# Mutating a nanobody against ClpS

The target is ATP-dependent Clp protease adapter protein ClpS, from Actinomycetota: MQATFAHATAPTLSSAPGTQTPPREITERKQSQEPPWKVILHNDDFTPMEHVVTVLRKVIPRMGVKRAMTIMLEAHTKGKAVVVKCHKELAELYQESLNNEGLISTIEPD

The starting nanobody, numbered sequentially along its chain: DVQLQASGGGSVQAGGSLRLSCVASQNISDFEAMGWYRQVPGSQRERVALIASSITSYAGSVEGRFTISRDNAKNSIYLQMNNLKPEDSAVYYCRAFTDDSYWGQGTQVTVSS

Predicted complex (target, then binder):
Amino acid sequence: MQATFAHATAPTLSSAPGTQTPPREITERKQSQEPPWKVILHNDDFTPMEHVVTVLRKVIPRMGVKRAMTIMLEAHTKGKAVVVKCHKELAELYQESLNNEGLISTIEPD
Amino acid sequence: DVQLQASGGGSVQAGGSLRLSCVASQNISDFEAMGWYRQVPGSQRERVALIASSITSYAGSVEGRFTISRDNAKNSIYLQMNNLKPEDSAVYYCRAFTDDSYWGQGTQVTVSS
């Protein structure tokens, strides 16, 4: 994931007409990817907090203990929490997997 | 960018087995997820299987017959296809999810009655 250089090329001096060409256009079409979706965890007073943390770490890639605890506590205190933002097909996978483990999860566009 | 190379397709009779492989140009342990899709002419690509972290998901039509697996050391995922049926005939594509998504070249699977 090495996208930092792309940020520097856009804002030249109202560019002379016809300057920025092919690579930018290809990148823009590639970046017309679908918008991300949110995976939401809802409060569930009957599920042990340790189970929630364990499941979040099992299902979501690279989910750390501290982040999982924060998500669980936010869902408990505020009724819901965003677990992750990702591609729609991955959000569907995560929602299904969280639900299969007994958690209450929905997805929605970001 | 990520390049993906799928292989292992071929022709088999119904009831047979095939194993598809997909090799990535980068370390797949850094990917969010990977998966297999298939397409028959005139139709959209359909999702067959996904693998992310320690979880997998399968299309209902292949569940119990197909198994997706991952080998991080070989930068590869696999699709073991057992008890193949004529309706499994398609071009199979692998896909990798990062911040974006990338497709591999297709490999043809043909199942004869």

All structures and binding effects here are computed, and only experiments could confirm them.

## 1. What does proline do at position 33?

A33->P changes a CDR1 alanine that rests against the target's L90. The mutant ranks far worse than the start and yields no reliable binding arrangement. Proline adds bulk and constrains the backbone, and either could be a problem this close to the target.

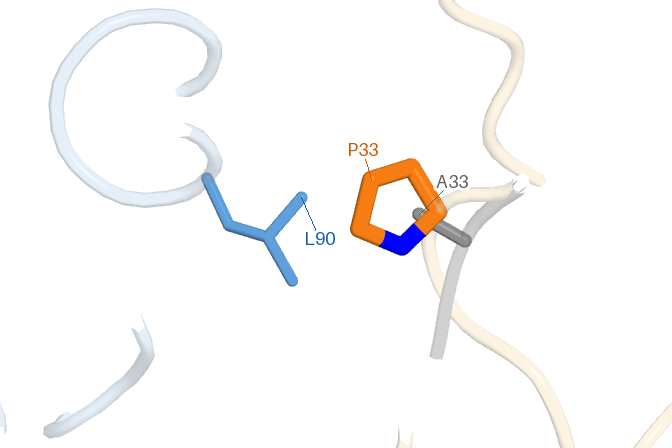
A33->P overlaid on the earlier pose beside target L90, with the old side chain gray, the new one orange and the target blue. Dashes in these pictures mark polar contacts in a single prediction; a bond that most other predictions lack is treated as absent in the text.

## 2. Does it matter if position 55 loses a carbon?

I55->V shortens a CDR2 side chain that sits against target V59, L93, Y94 and S97. The ranking hardly moves, so the starting design stays. Valine keeps V59 and L93, which suggests that this hydrophobic pair supplies much of what the position needs.

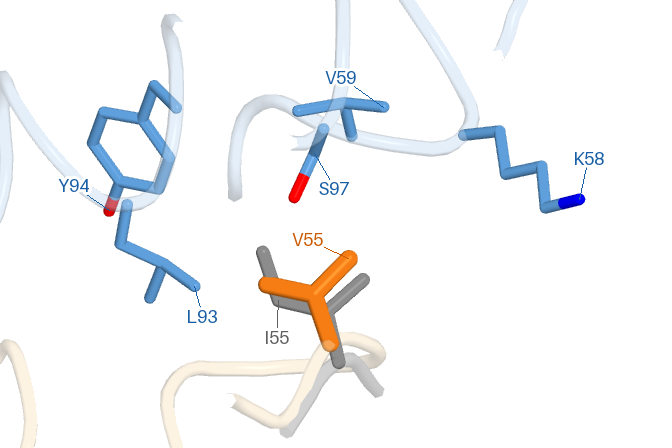
I55->V with target K58, V59, L93, Y94 and S97.

## 3. What if position 33 has no side chain?

A33->G removes the methyl group that meets target L90. The modelled interface improves, and this becomes the running best.

Glycine only grazes L90, and the binder shifts. Its E32 loses a salt bridge to target R62 and contact with L90, while its Y37 loses a hydrogen bond to target E89. Those losses don't explain a gain, but extra room or backbone freedom may let the nanobody sit more comfortably.

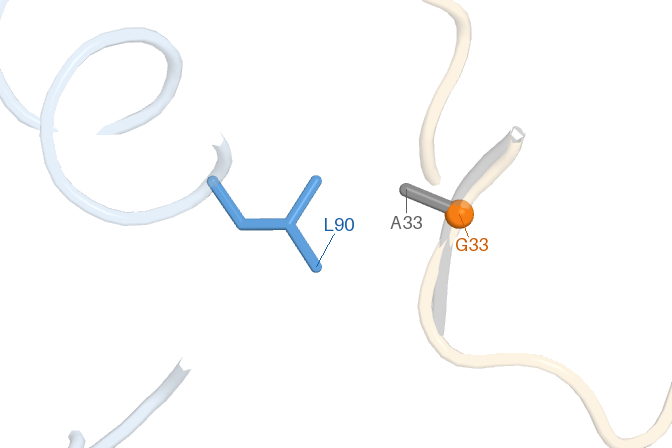
A33->G beside target L90.

## 4. How does arginine fare at position 102?

Y102->R replaces a CDR3 tyrosine that brushes target K30. It underperforms the running best in silico. The arginine hydrogen-bonds to the backbone of target R29 and binder Y37 regains its bond to E89, but binder S57 loses one to target E96. Placing a positive charge near R29 and K30 may be costly.

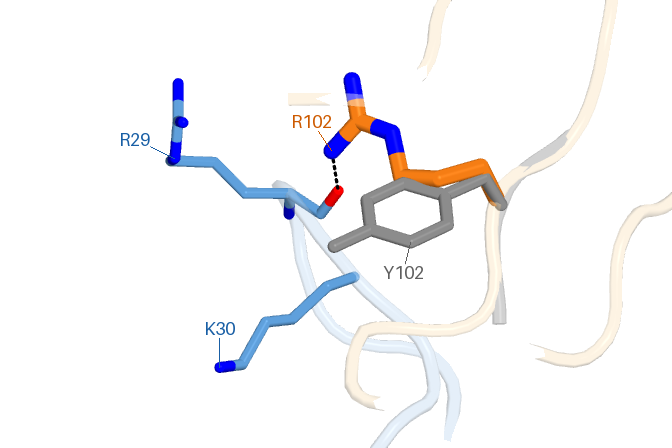
Y102->R with target R29 and K30.

## 5. Threonine or serine at position 56?

T56->S trims a CDR2 residue in marginal contact with target L93. The two rank about the same, and threonine stays. Serine is just as peripheral, so the methyl group probably does little. Elsewhere, binder W103 meets target A10 and the bond from binder S57 to target E96 disappears.

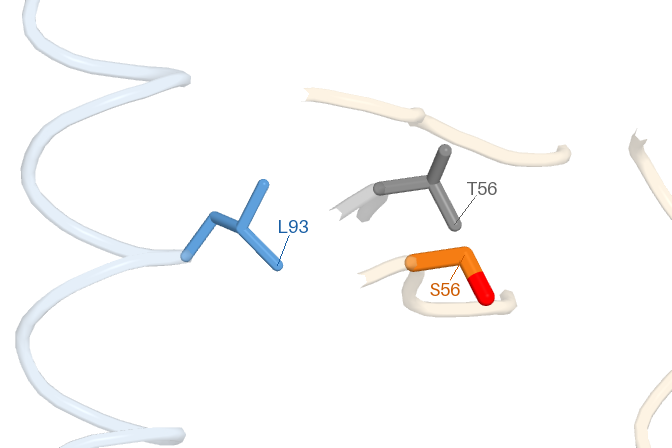
T56->S near target L93.

## 6. What is the charge at position 100 worth?

D100->A removes a CDR3 aspartate that forms a salt bridge with target K30. Predicted binding is essentially unchanged, and the mutation is not kept. The alanine's backbone hydrogen-bonds to target H87, which may compensate, or the salt bridge may have contributed little.

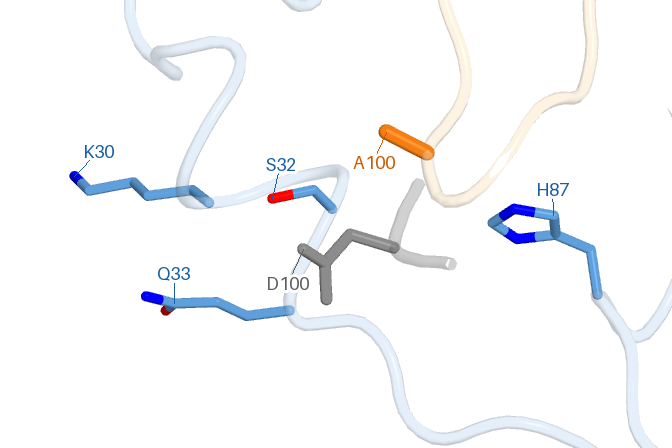
D100->A with target K30, S32, Q33 and H87.

## 7. What happens when two serines become tyrosines?

S53->Y and S101->Y arrive together. In CDR2, S53 lies against target P61, and in CDR3, S101 skims target Q31 and H87. The modelled interface deteriorates sharply.

Y53 still meets P61, while Y101 makes only glancing contact with target R29 through S32 and with E34. The rings seem to add bulk without finding a pocket, though neither can be blamed individually.

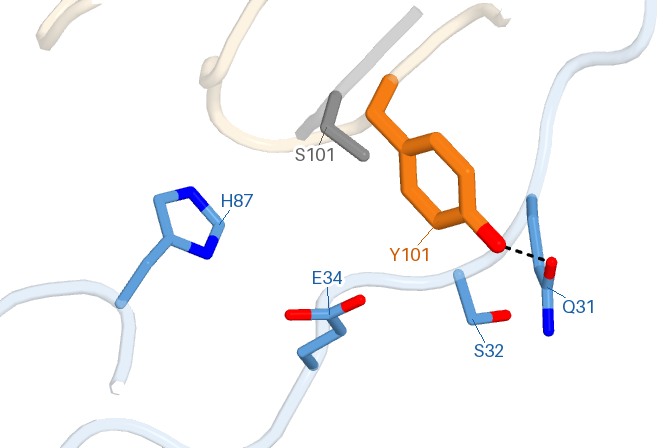
S101->Y with target Q31, S32, E34 and H87.

## 8. Ring or branched chain at position 97?

F97->I swaps out a CDR3 phenylalanine that lies against target H87, E89 and L90. This mutant ranks worse. Isoleucine keeps H87 and L90 but loses E89, and the return of binder E32 to L90 and binder Y37 to E89 does not make up the difference. The broad ring probably covers this patch better.

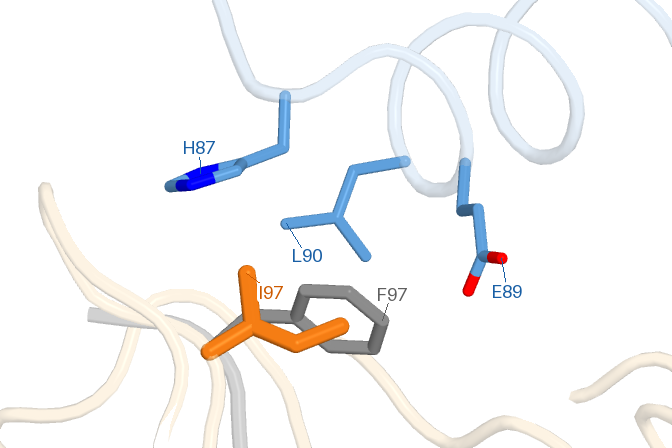
F97->I with target H87, E89 and L90.

## 9. How does isoleucine fare at position 33?

G33->I puts a branched hydrophobic side chain where glycine scarcely reaches target L90. The mutation is expected to hurt badly, and no convincing complex emerges. Leucine is normally a good partner for isoleucine, so the likely obstacle is space.

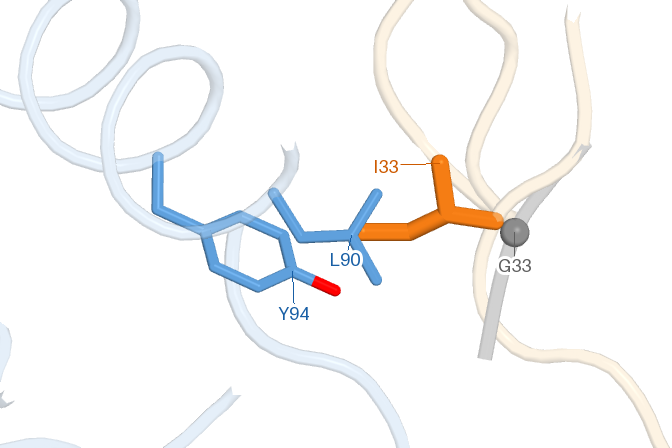
G33->I overlaid on the earlier pose, with target L90 and Y94.

## 10. What does a hydroxyl do at position 52?

A52->S alters a CDR2 alanine that sits against target Y94. The mutant is predicted to bind more tightly and becomes the running best.

Serine preserves the contact and adds a hydrogen bond to Y94, plausibly because it supplies a polar partner with little extra bulk. Binder Y37 also recovers its bond to target E89, while binder S57 loses its bond to target E96.

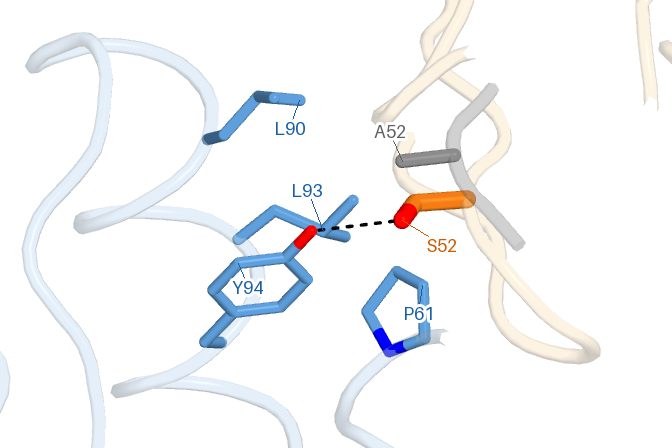
A52->S with target P61, L90, L93 and Y94.

## 11. What about a flexible side chain at position 33?

G33->M gives the glycine at the edge of target L90 a long, unbranched side chain. It ranks far worse, with no dependable pose. Proline, isoleucine and methionine differ in shape but are all larger than alanine, so crowding is the simplest shared explanation.

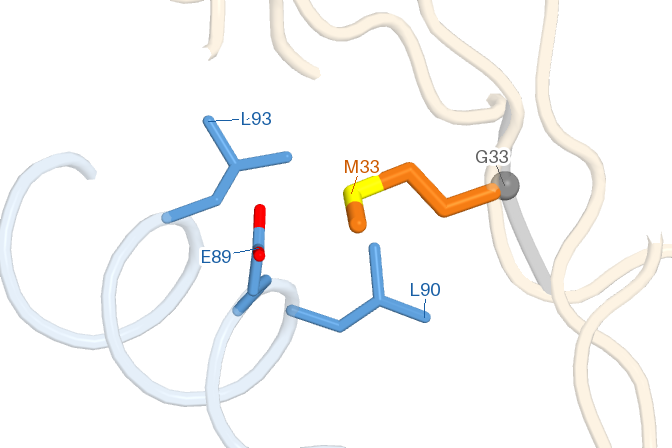
G33->M overlaid on the earlier pose, with target E89, L90 and L93.

## 12. How does leucine compare at position 97?

F97->L again replaces the ring covering target H87, E89 and L90. The mutant underperforms in silico. Like isoleucine, leucine holds H87 and L90 but misses E89, supporting the idea that the ring's reach matters. Binder L50 gains contact with target L90, while binder S54 loses its hydrogen bond to the backbone of target K58.

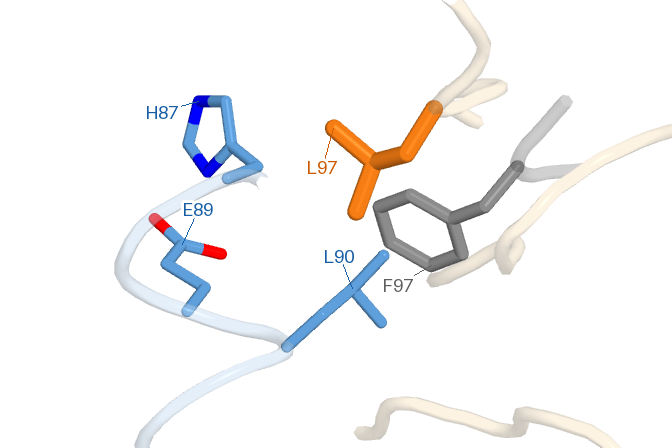
F97->L with target H87, E89 and L90.

## 13. What does an acid do at position 101?

S101->E changes a CDR3 serine that only just reaches target H87. The result is a virtual tie, so serine stays.

Glutamate lies against target K30, and their backbones hydrogen-bond. Binder L4, W103 and Q105 also pick up contacts with target T27, E28 and I26, respectively. Extra contacts along this stretch apparently count for little.

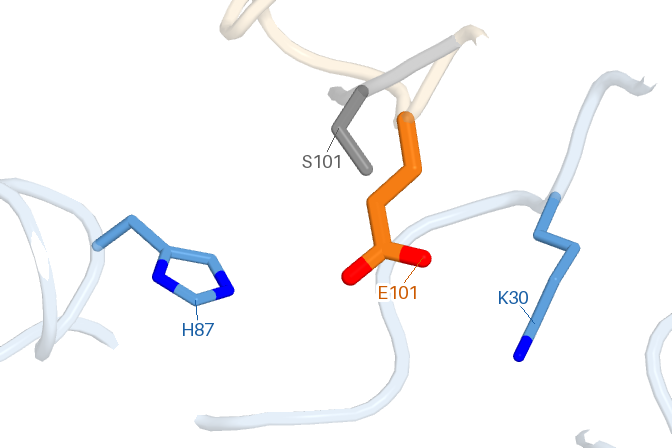
S101->E with target K30 and H87.

## 14. Phenylalanine or leucine at position 31?

F31->L replaces a CDR1 ring that makes faint contact with target R62. Leucine outperforms it in silico and joins the running best. The contact remains faint, and binder R95 loses its salt bridge to target E89 as the pose shifts. The contacts don't account for this gain.

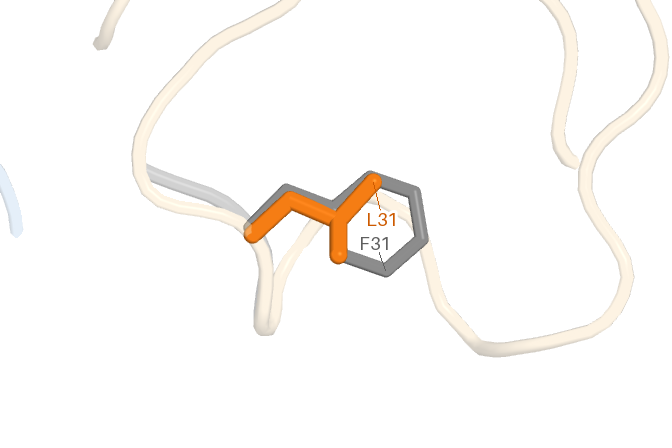
F31->L, with no target residue close enough to draw.

## 15. How do paired mutations at 54 and 55 play out?

S54->E changes a serine that hydrogen-bonds to the backbone of target K58, and I55->V shortens the neighbor touching target V59, L93, Y94 and S97. The pair is expected to help, and both are carried forward.

E54 rests against K58 and bonds to it backbone to backbone, while V55 retains all but Y94. An acid beside a lysine is plausibly favorable, although no salt bridge appears. Valine alone was neutral earlier, which hints at E54, but that was in a different design and the credit remains uncertain.

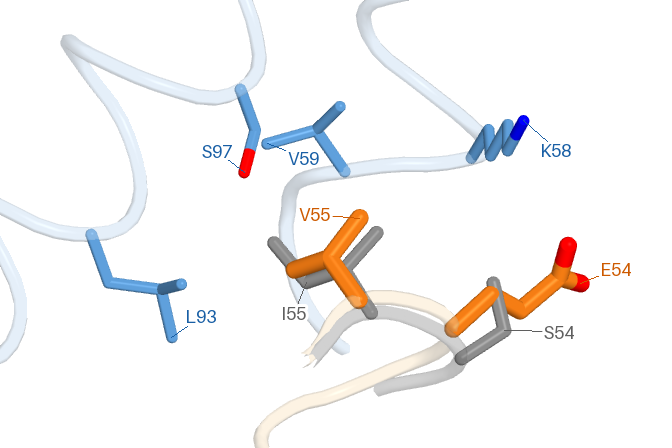
S54->E and I55->V with target K58, V59, L93 and S97.

## 16. Does the length of the acid at position 32 matter?

E32->D shortens a CDR1 glutamate whose backbone hydrogen-bonds to target Y94. The mutant ranks better and takes over as the running best.

Aspartate keeps that bond and restores the salt bridge to target R62, while the backbone of binder D30 gains a hydrogen bond to the same arginine. The shorter side chain seems to place its charge better in this pose.

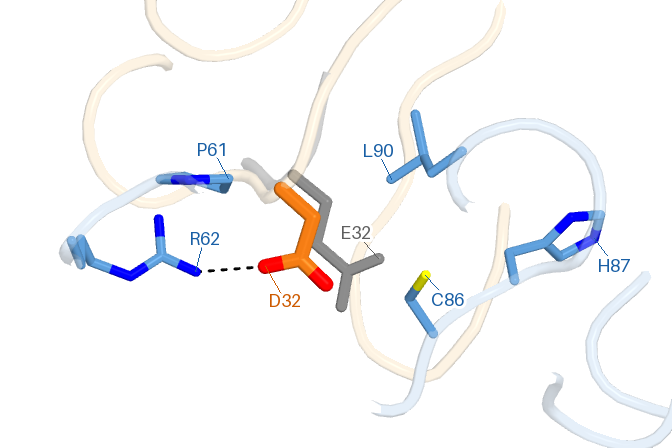
E32->D with target P61, R62, C86, H87 and L90.

## 17. What does a charge do at position 55?

V55->E puts glutamate in place of the valine nestled against target V59, L93 and S97. The mutant is predicted to bind more weakly.

It keeps those neighbors and hydrogen-bonds to S97, and binder D1 and R95 gain salt bridges to target R29 and E89, respectively. However, binder E54 loses its hold on target K58. That loss, plus the cost of a charge against hydrophobic residues, probably outweighs the gains.

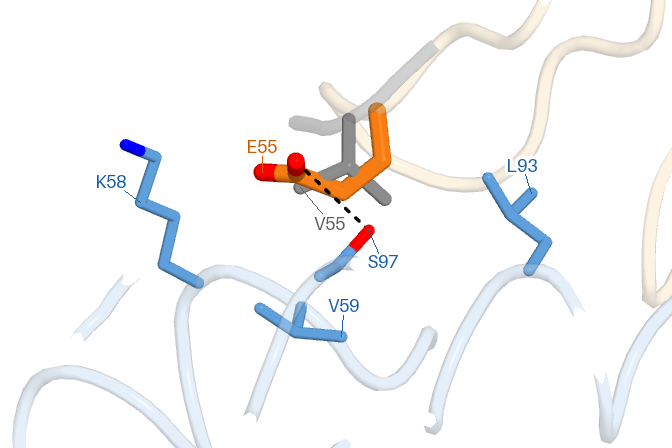
V55->E with target K58, V59, L93 and S97.

## 18. What about larger hydrophobic residues at 50 and 55?

L50->F enlarges a CDR2 leucine touching target E89 and L93, while V55->I lengthens the valine against target V59, L93 and S97. Together they rank far worse.

F50 meets L90 and L93, and I55 retains only V59. Despite some new contacts elsewhere, binder R47 loses its salt bridge to target E92 and binder S52 its hydrogen bond to target Y94. Isoleucine was tolerated earlier, so the ring may be displacing its neighbors, but it was never tested alone.

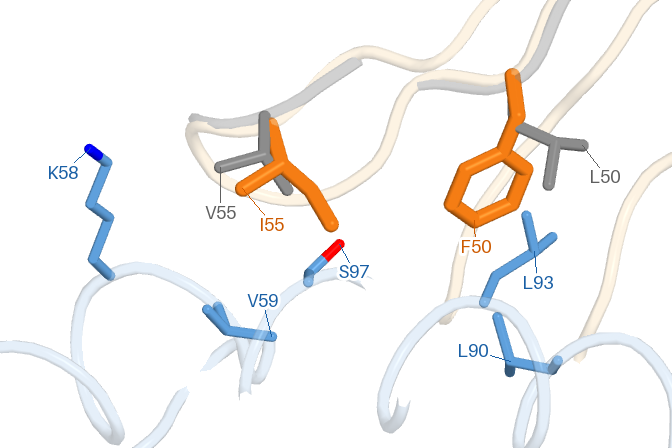
L50->F and V55->I with target K58, V59, L90, L93 and S97.

## What this target wants

The best design overall is mutant 16, which carries F31->L, E32->D, A33->G, A52->S, S54->E and I55->V. It ranks far better than the start and has a confidently predicted interface.

Its sequence: DVQLQASGGGSVQAGGSLRLSCVASQNISDLDGMGWYRQVPGSQRERVALISSEVTSYAGSVEGRFTISRDNAKNSIYLQMNNLKPEDSAVYYCRAFTDDSYWGQGTQVTVSS

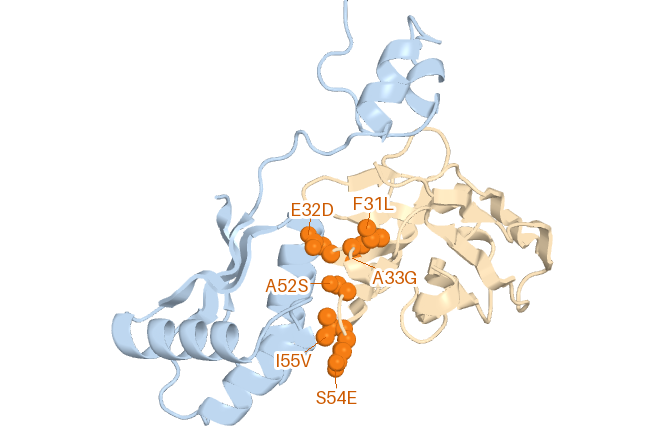
The final complex, with the target pale blue, the binder pale orange and the changed side chains as orange spheres.

In CDR1, the predictions favor glycine at 33 and a short acid at 32 to pair with target R62, which also bonds to the backbone of binder D30 and L31. Leucine is preferred to phenylalanine at 31, for unclear reasons.

In CDR2, they favor a small hydroxyl at 52 for target Y94, and S53 and E54 along target K58 and P61. Modest hydrophobic residues at 50 and 55 cover target L93, with 55 also reaching V59.

In CDR3, phenylalanine at 97 spans target H87, E89 and L90, and R95 hydrogen-bonds to H87. Framework Y37 and R47 engage target E89, and R47 also pairs with E92, though R95, Y37 and R47 were never mutated.

The predictions argue against bulk at 33, charge at 55, leucine or isoleucine at 97, arginine at 102, and the pairs Y53 with Y101 and F50 with I55. They give little reward for extra contacts around target I26 to K30, and favor a close fit on the patch around L90, L93 and Y94.